Scientist: The target is a DUF5678 domain-containing protein from Acidobacteriota, possibly a single domain of it: MASADVDRIIEEARRLPPDDKRRLREALDREEQAKVQPSDRAVDLSRELRWIEEHRSEYAGQWVAVRGDRLLSNGPNGKEVYEAARAAGDESPFVTRIEPTDDLPFGGW

The starting antibody Fv, numbered sequentially along each chain, is: VH: QVQLKESGPGILQPSQTLSLTCSFSGFSLNAKYSYYSWIRQPSGKGLEWLAHIDDKDKKFYNPSLKSRLKISKDTSNNQVFLKITSVDTADTATYYCVQTRRDYWGQGTSVTVSS VL: DIVLTQSPGSLAVSLGQRATISCRASESDNGWFFTMVHWYQQKPGQPPKLLIYRNITLASGIPDRFSGSGSRTDFTLTINPVEADDVATYYCQQKFDDEPTFGAGTKLEIK

Here is the predicted structure of the unmutated complex.
Amino acid sequence: MASADVDRIIEEARRLPPDDKRRLREALDREEQAKVQPSDRAVDLSRELRWIEEHRSEYAGQWVAVRGDRLLSNGPNGKEVYEAARAAGDESPFVTRIEPTDDLPFGGW
Amino acid sequence: QVQLKESGPGILQPSQTLSLTCSFSGFSLNAKYSYYSWIRQPSGKGLEWLAHIDDKDKKFYNPSLKSRLKISKDTSNNQVFLKITSVDTADTATYYCVQTRRDYWGQGTSVTVSS
Amino acid sequence: DIVLTQSPGSLAVSLGQRATISCRASESDNGWFFTMVHWYQQKPGQPPKLLIYRNITLASGIPDRFSGSGSRTDFTLTINPVEADDVATYYCQQKFDDEPTFGAGTKLEIK
Repeated sequence: MASADVDRIIEEARRLPPDDKRRLREALDREEQAKVQPSDRAVDLSRELRWIEEHRSEYAGQWVAVRGDRLLSNGPNGKEVYEAARAAGDESPFVTRIEPTDDLPFGGW
Repeated sequence: QVQLKESGPGILQPSQTLSLTCSFSGFSLNAKYSYYSWIRQPSGKGLEWLAHIDDKDKKFYNPSLKSRLKISKDTSNNQVFLKITSVDTADTATYYCVQTRRDYWGQGTSVTVSS
Repeated sequence: DIVLTQSPGSLAVSLGQRATISCRASESDNGWFFTMVHWYQQKPGQPPKLLIYRNITLASGIPDRFSGSGSRTDFTLTINPVEADDVATYYCQQKFDDEPTFGAGTKLEIK
């Protein structure tokens, strides 16, 4: 939609009676809220993330590839860890680096 | 108990250099994995990361602002500093210092660049 | 760098109902690893406060009516039930390759 089209719509909206402006605003708010919902296709990584928290000190500073409760590969190079997990049959392994800040749960960013 | 407090000029004019100080108490700047960041927020706007310094004095800068930023620290006085050169009105914001590892934020210091 | 896109920009929710806030990460250059996000709450006149880190883990002292979910590029913060104390702006944040970035924020109001 071109910027000129949006400007025209805004100008028309300004001429609305107060009740119609409120209705327009509420309709736009409802449309925006309807788009925000938990993804039906979101991958549940709860098991993987729990495994990582339980083993954080053991693998600090390393990359890990994890599926459910199972470590698929680990090491100092993330791409190699990913490729090893793929070679073991995981099409989209969850790969992340465990920060070497292991005396606090969050550890910062 | 840890406290962080920002200090700065309050008001300055375009083209000047903004100098900010973050003063800490209750922990050591040399503690392993201690990371300090500067973040700003214009009034009514979102958060923008500016710079980060770690316990090994490694420094990281927002790429869009890198040529104007300098972060440093003075461990003997428990202070972290940020300089922003050649300021303009877009640099008007509240500036926060943050120790992210423990989610320690200062209360922020307001900086206005008046034309 | 990774751009975080939050939606909606603002929402109004009745007390006791569910609020859902979305954060989507750009993924153009990192086809072999997952971005993790952190969620912050900021009340007017206050600095931000960590709510959830690494997608799902509640920070210390945060009630379990806050929860996080999502993976790879699509992340969600859920507040259920919403209470009056939850009026704030919520930010997602991530760090990849030593460059932290924030979403633009989502303002939650009680209607």

Colleague: All structures and binding effects here are computed, and none is measured.

Scientist: True or false: heavy-chain p.Tyr33Thr with light-chain p.His38Leu would favor binding over the starting design.

Colleague: False; predicted binding is about the same, so the start remains the incumbent. Tyr33 lies against target Pro100 and Thr101, hydrogen-bonding to the Pro100 backbone, whereas threonine only grazes target Asp103. Leu38 exchanges target Phe106 and Trp109 for Gly107 and Gly108. The pose shifts, perhaps absorbing these losses.

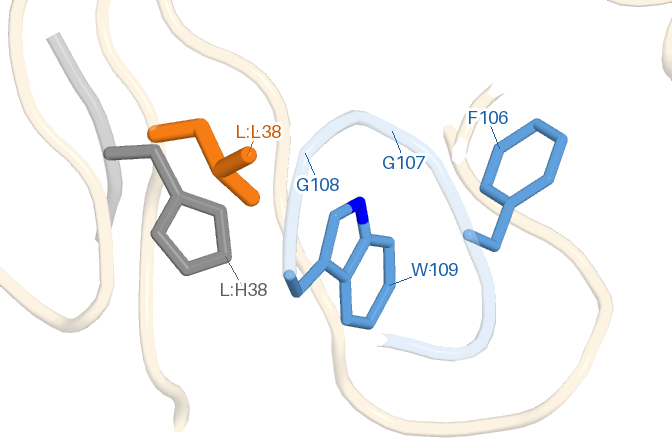
Light-chain p.His38Leu near target Phe106, Gly107, Gly108 and Trp109, with the old side chain gray, the new one orange and target residues blue. Here and below, any dashes link polar atoms that lie close in one sampled model; the text goes by what most predictions agree on, which may be fewer bonds.

Scientist: Does heavy-chain p.Tyr33Gly/p.Thr100Ser weaken or strengthen the grip?

Colleague: Neither; the modelled grip is essentially unchanged, and the incumbent stays. Gly33 has no lasting target contact. In a shifted pose, Ser100 keeps threonine's contact with target Trp109 and adds a hydrogen bond to its backbone, which may offset the missing ring.

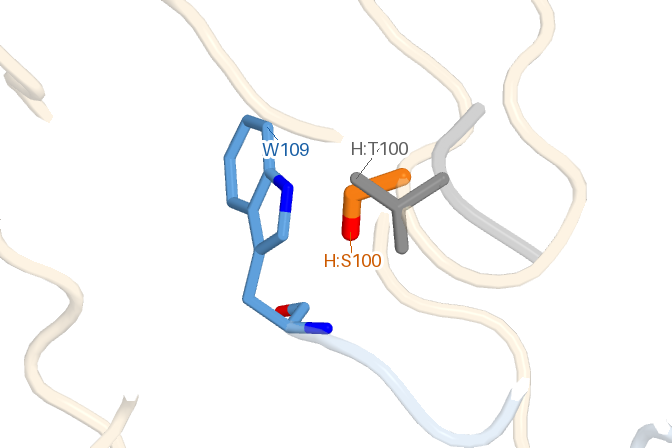
Heavy-chain p.Thr100Ser beside target Trp109, with the old binder laid onto the new pose.

Scientist: Is it correct that heavy-chain p.Tyr33Arg with light-chain p.Gln93Lys outperforms the incumbent?

Colleague: No; they are predicted to be on par, so neither mutation is kept. Arg33 only skims target Pro100 through Asp102, forming no salt bridge. Lys93 touches target Trp109 as glutamine does, while light-chain Tyr40 loses its hydrogen bond there. Heavy-chain position 33 seems tolerant.

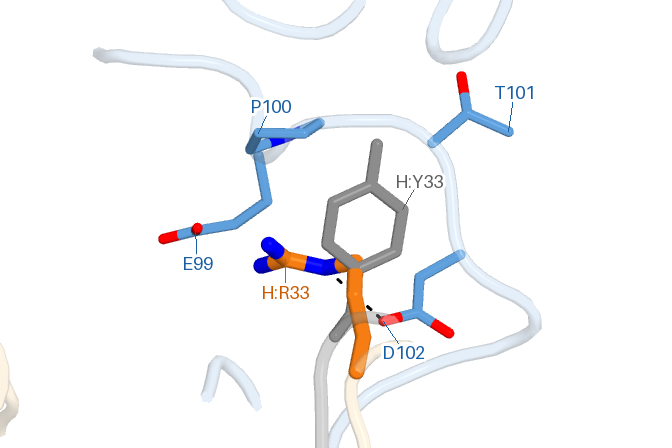
Heavy-chain p.Tyr33Arg near target Glu99, Pro100, Thr101 and Asp102.

Scientist: True or false: heavy-chain p.Tyr35Arg with light-chain p.Phe33Ser/p.Arg54His would favor binding.

Colleague: True in the predictions, and this candidate becomes the incumbent. Arg35 hydrogen-bonds to the backbone of target Trp109, where tyrosine makes no stable contact. Ser33 still touches target Trp63. In CDR-L2, Arg54 has a salt bridge to target Glu53 but sits near the like-charged target Arg56. His54 hydrogen-bonds to both, plausibly easing repulsion, though the mutations' contributions cannot be separated.

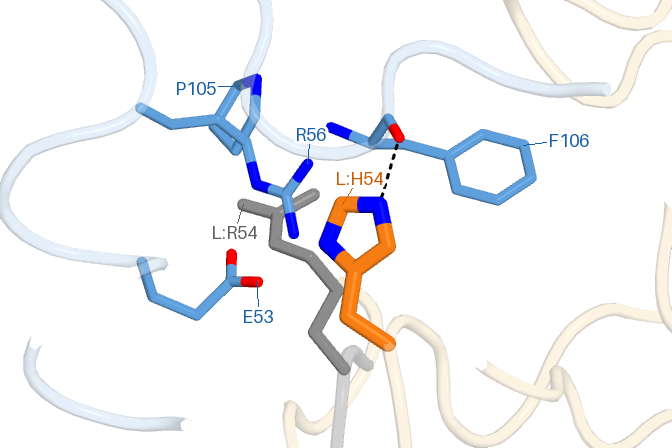
Light-chain p.Arg54His with target Glu53, Arg56, Pro105 and Phe106.

Scientist: Does light-chain p.Ser33Leu/p.Phe34Tyr tighten or loosen the hold?

Colleague: It loosens the predicted hold and is dropped. Leu33 reaches target Val95 as well as Trp63. Phe34, in CDR-L1, rests against target Phe94 and makes backbone hydrogen bonds with Val95 and Thr96. Tyrosine gives up those bonds for one to the target Ser92 backbone, so losing the pairing with this strand may be the cost.

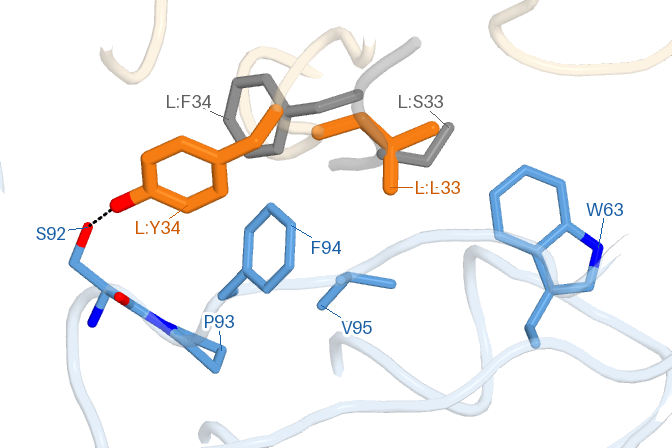
Light-chain p.Ser33Leu/p.Phe34Tyr with target Trp63, Ser92, Pro93, Phe94 and Val95.

Scientist: Does heavy-chain p.Thr100Ile with light-chain p.Glu27Asp/p.Phe34Arg outperform the incumbent?

Colleague: No; it is predicted to underperform and is set aside. Ile100 adds target Gly108 to its Trp109 contact, and neither acid at position 27 engages the target steadily. Arg34 preserves the strand bonds and the contact with target Phe94. A charge may suit that aromatic neighbor poorly, but the cause is not isolated.

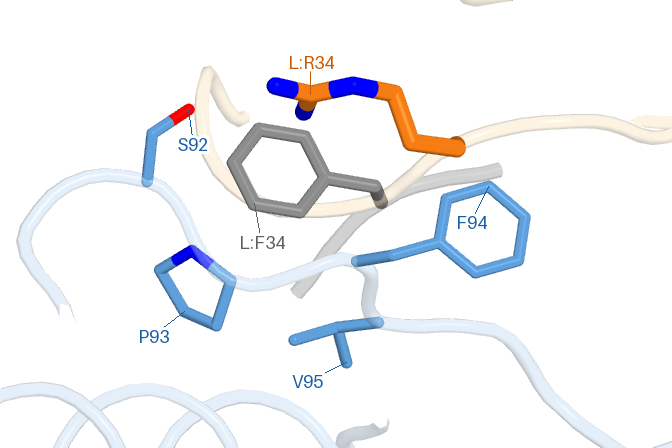
Light-chain p.Phe34Arg near target Ser92, Pro93, Phe94 and Val95.

Scientist: True or false: heavy-chain p.His52Asp with light-chain p.Ser33Thr would favor binding.

Colleague: False; it is expected to disfavor binding, so the incumbent stands. Asp52 replaces histidine's packing against target Trp109 with a hydrogen bond, and Thr33 still meets target Trp63. However, heavy-chain Arg35 loses its bond to Trp109, and light-chain Phe34 its backbone pairing with target Val95. These indirect losses may outweigh the gains.

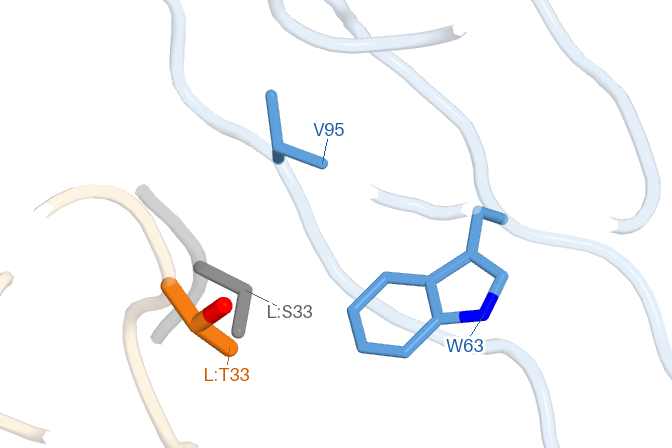
Light-chain p.Ser33Thr beside target Trp63 and Val95.

Scientist: Does light-chain p.Met36Leu/p.Thr57Val weaken or strengthen the grip?

Colleague: It strengthens the computed grip, and both mutations carry forward. Met36 presses against target Leu49 and Ile52, while leucine only brushes Leu49 and nearby residues. Val57 sits more closely against target Glu53 than threonine does. Light-chain Ser71 also gains a hydrogen bond to the target Arg41 backbone, so the benefit may lie in how the whole chain settles.

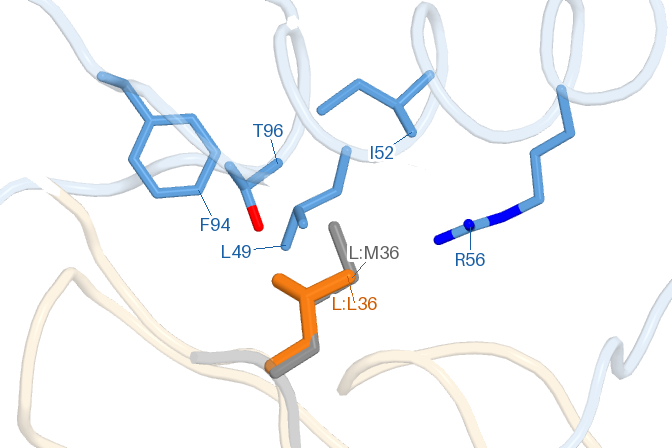
Light-chain p.Met36Leu among target Leu49, Ile52, Arg56, Phe94 and Thr96.

Scientist: Is it correct that heavy-chain p.Tyr36Leu with light-chain p.Pro100Val binds better than the incumbent?

Colleague: Yes, it is predicted to, and it takes over. Neither residue at heavy-chain position 36 has a steady target contact. Val100, like proline, lies against target Trp109. Light-chain Phe102 now meets that tryptophan too, and heavy-chain Arg101 reaches target Gly107, suggesting a snugger fit around the target's tail.

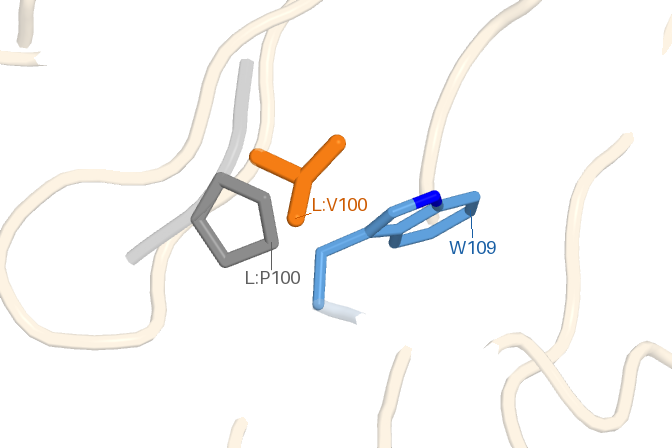
Light-chain p.Pro100Val beside target Trp109.

Scientist: True or false: heavy-chain p.Tyr33Phe/p.Arg102Ser would favor binding.

Colleague: False; modelled binding is essentially unaffected, and neither is retained. Phe33 keeps tyrosine's contacts with target Pro100 and Thr101 but not Asp102. Ser102 gives up arginine's contact with target Leu104 and just grazes Phe106. Neither the tyrosine hydroxyl nor this arginine appears essential.

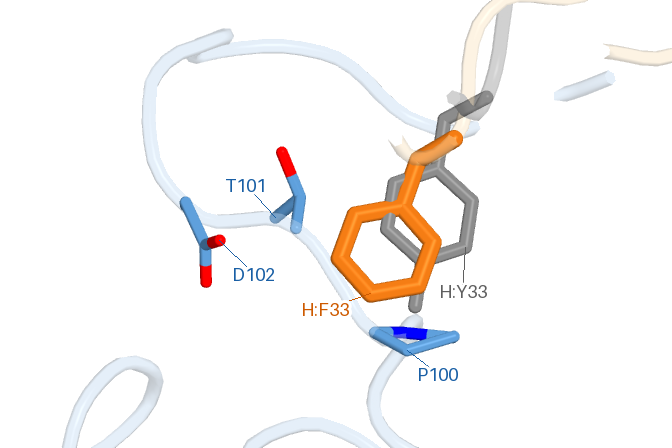
Heavy-chain p.Tyr33Phe with target Pro100, Thr101 and Asp102.

Scientist: What does light-chain p.Leu36Ile/p.His38Tyr/p.Val100Trp do to the grip?

Colleague: It greatly weakens the predicted grip and is discarded. Ile36 only brushes target Thr96, Tyr38 loses histidine's contact with target Phe106, and Trp100 loses valine's with target Trp109. The pose shifts, and heavy-chain Ile39 and His52 also leave Trp109. The larger rings probably crowd the space holding the tail.

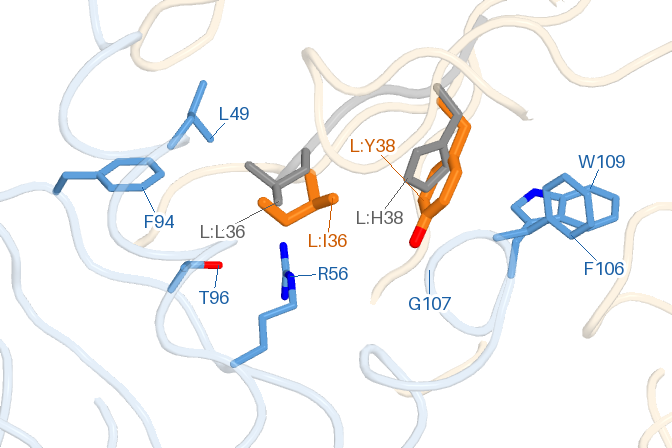
Light-chain p.Leu36Ile/p.His38Tyr with target Leu49, Arg56, Phe94, Thr96, Phe106, Gly107 and Trp109.

Scientist: Does heavy-chain p.Lys32Arg with light-chain p.Asn55Ser outperform the incumbent?

Colleague: Yes, by prediction, making it the new incumbent. Arg32, like lysine, only skims target Asp102. Ser55 has less contact with target Leu49 than asparagine, while light-chain Leu36 now settles against Leu49. The smaller residue may leave room for that hydrophobic pairing, though the contacts explain little else.

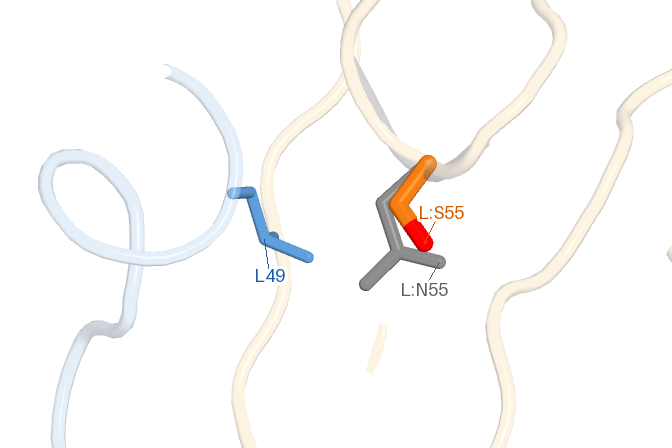
Light-chain p.Asn55Ser beside target Leu49.

Scientist: True or false: light-chain p.Phe34Ile/p.Lys95Asn would favor binding.

Colleague: False; it is computed to disfavor binding and is not kept. Ile34 retains the strand bonds and the contact with target Phe94. Asn95 still touches target Trp109 but, being neutral, loses lysine's salt bridge to target Glu99. Either that loss or the missing aromatic ring could be responsible.

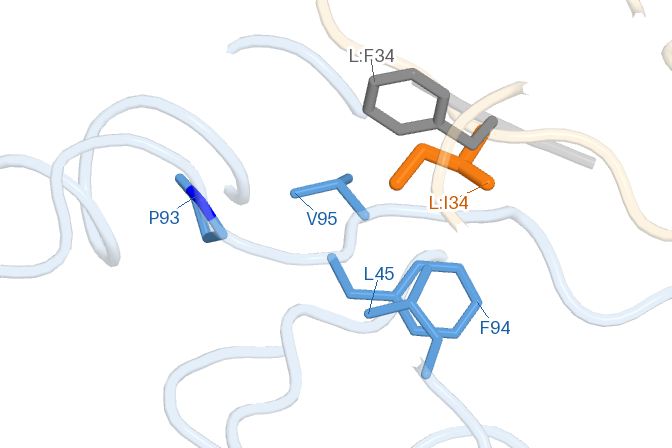
Light-chain p.Phe34Ile with target Leu45, Pro93, Phe94 and Val95.

Scientist: Does heavy-chain p.Asp103Gly together with light-chain p.Phe34Ile/p.Lys95Asn strengthen or weaken the grip?

Colleague: It weakens it sharply in the model, and the incumbent holds. The light-chain pair behaves as before, so the extra drop points to Gly103. Aspartate has no steady target contact and glycine only grazes target Phe106, yet light-chain His54 loses its packing with Phe106, and light-chain Phe102 with target Trp109. Glycine may loosen CDR-H3 beside the tail.

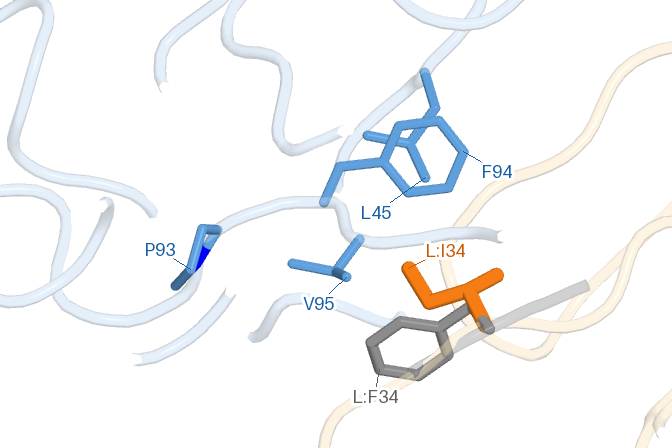
Light-chain p.Phe34Ile near target Leu45, Pro93, Phe94 and Val95.

Scientist: Is it correct that heavy-chain p.Tyr33Gly/p.Asp103Gly with light-chain p.Phe34Ile beats the incumbent?

Colleague: No; it is expected to underperform and is dropped. Gly33 trades tyrosine's packing for a backbone hydrogen bond to target Thr101, Gly103 brushes target Gly107 and Gly108, and Ile34 keeps the strand bonds. Heavy-chain Thr100 loses a bond to target Trp109, and light-chain His38 leaves target Phe106, again suggesting a looser tail.

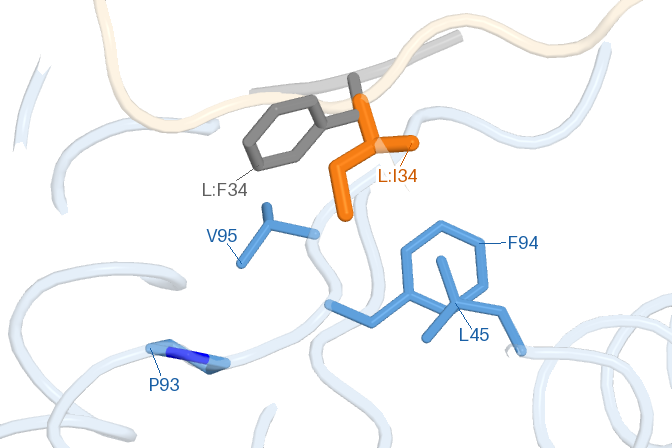
Light-chain p.Phe34Ile alongside target Leu45, Pro93, Phe94 and Val95.

Scientist: True or false: heavy-chain p.Thr100Ile with light-chain p.Tyr53Val would favor binding.

Colleague: False; predicted binding falls, so the incumbent remains. Ile100 still touches target Gly108 and Trp109, but lacks threonine's hydroxyl and loses the bond to the Trp109 backbone. Val53 keeps target Phe106 but cannot also cover Pro105 as tyrosine does. Both plausibly contribute.

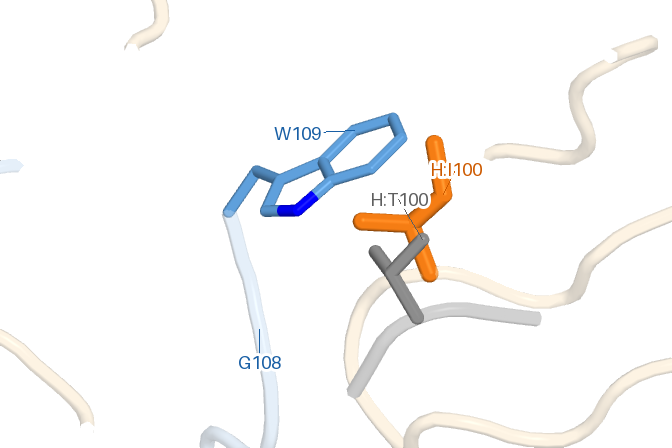
Heavy-chain p.Thr100Ile with target Gly108 and Trp109.

Scientist: Does heavy-chain p.Arg102Pro with light-chain p.Ile56Arg tighten or loosen the hold?

Colleague: It loosens the modelled hold and is set aside. Pro102 loses arginine's faint contact with target Leu104. Ile56 lies against target Leu49 and Arg50; its replacement keeps Leu49 but brings a positive charge near Arg50. Repulsion is a plausible cause, although proline may also constrain CDR-H3.

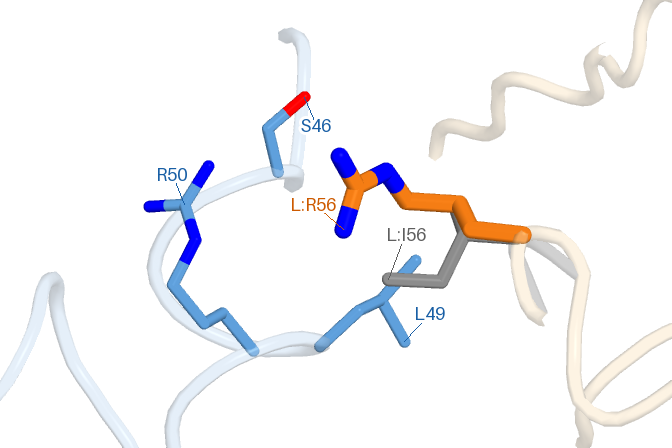
Light-chain p.Ile56Arg near target Ser46, Leu49 and Arg50.

Scientist: Does heavy-chain p.Arg35Lys with light-chain p.Ile56Gln outperform the incumbent?

Colleague: No; it is predicted to do far worse and is not kept. Lys35 loses arginine's hydrogen bond to the target Trp109 backbone. In a shifted pose, Gln56 leaves target Arg50 and bonds to Asp44, Leu45 and Ser46, while light-chain His54 loses target Glu53 and light-chain Leu36 loses target Leu49. The new polar bonds apparently cannot replace the old fit.

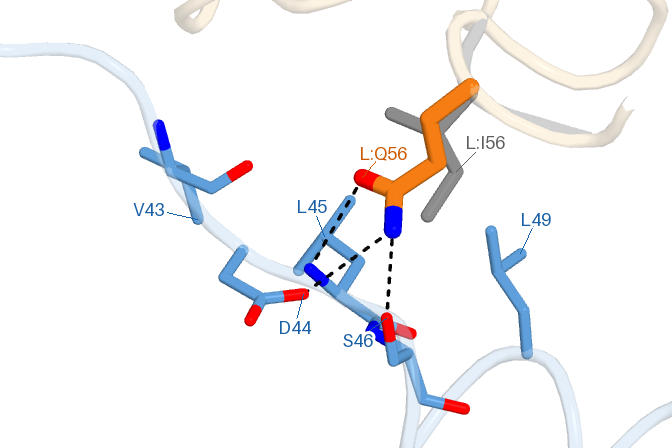
Light-chain p.Ile56Gln with target Val43, Asp44, Leu45, Ser46 and Leu49, with the old binder laid onto the new pose.

Scientist: Which design comes out best overall?

Colleague: The incumbent, with heavy-chain p.Lys32Arg/p.Tyr35Arg/p.Tyr36Leu and light-chain p.Phe33Ser/p.Met36Leu/p.Arg54His/p.Asn55Ser/p.Thr57Val/p.Pro100Val. It is predicted to bind far better than the start, with a confidently modelled interface. Its sequence is: VH: QVQLKESGPGILQPSQTLSLTCSFSGFSLNARYSRLSWIRQPSGKGLEWLAHIDDKDKKFYNPSLKSRLKISKDTSNNQVFLKITSVDTADTATYYCVQTRRDYWGQGTSVTVSS VL: DIVLTQSPGSLAVSLGQRATISCRASESDNGWSFTLVHWYQQKPGQPPKLLIYHSIVLASGIPDRFSGSGSRTDFTLTINPVEADDVATYYCQQKFDDEVTFGAGTKLEIK

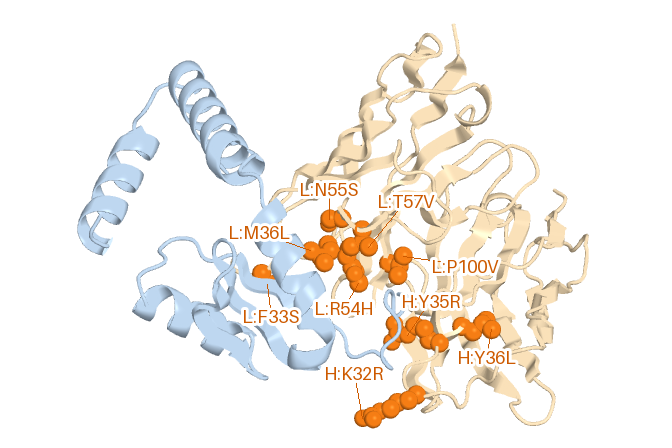
The final complex, with the target pale blue, the binder pale orange and side chains that differ from the start as orange spheres.

Scientist: What does this target want from a binder?

Colleague: The predictions favor a close fit around the target's tail, especially Phe106 and Trp109. Heavy-chain Arg35 and Thr100 supply hydrogen bond donors for the Trp109 backbone, while heavy-chain Ile39 and His52 and light-chain Val100 and Phe102 surround that residue. Light-chain His38 and Tyr53 cover Phe106, and light-chain Lys95 offers a positive charge to target Glu99.

Along the target's Phe94 to Thr96 strand, they favor backbone pairing with light-chain Phe34. On the helix, they favor aliphatic light-chain Leu36 and Ile56 against target Leu49, and a hydrogen-bonding light-chain His54 between target Glu53 and Arg56.

Since the mutations come in groups, the cautions are inferences. Heavy-chain position 33 looks permissive, but the predictions discourage larger rings at light-chain 38 and 100, replacing light-chain Phe34, polar or positive residues at light-chain 56, isoleucine at heavy-chain 100 and glycine at heavy-chain 103.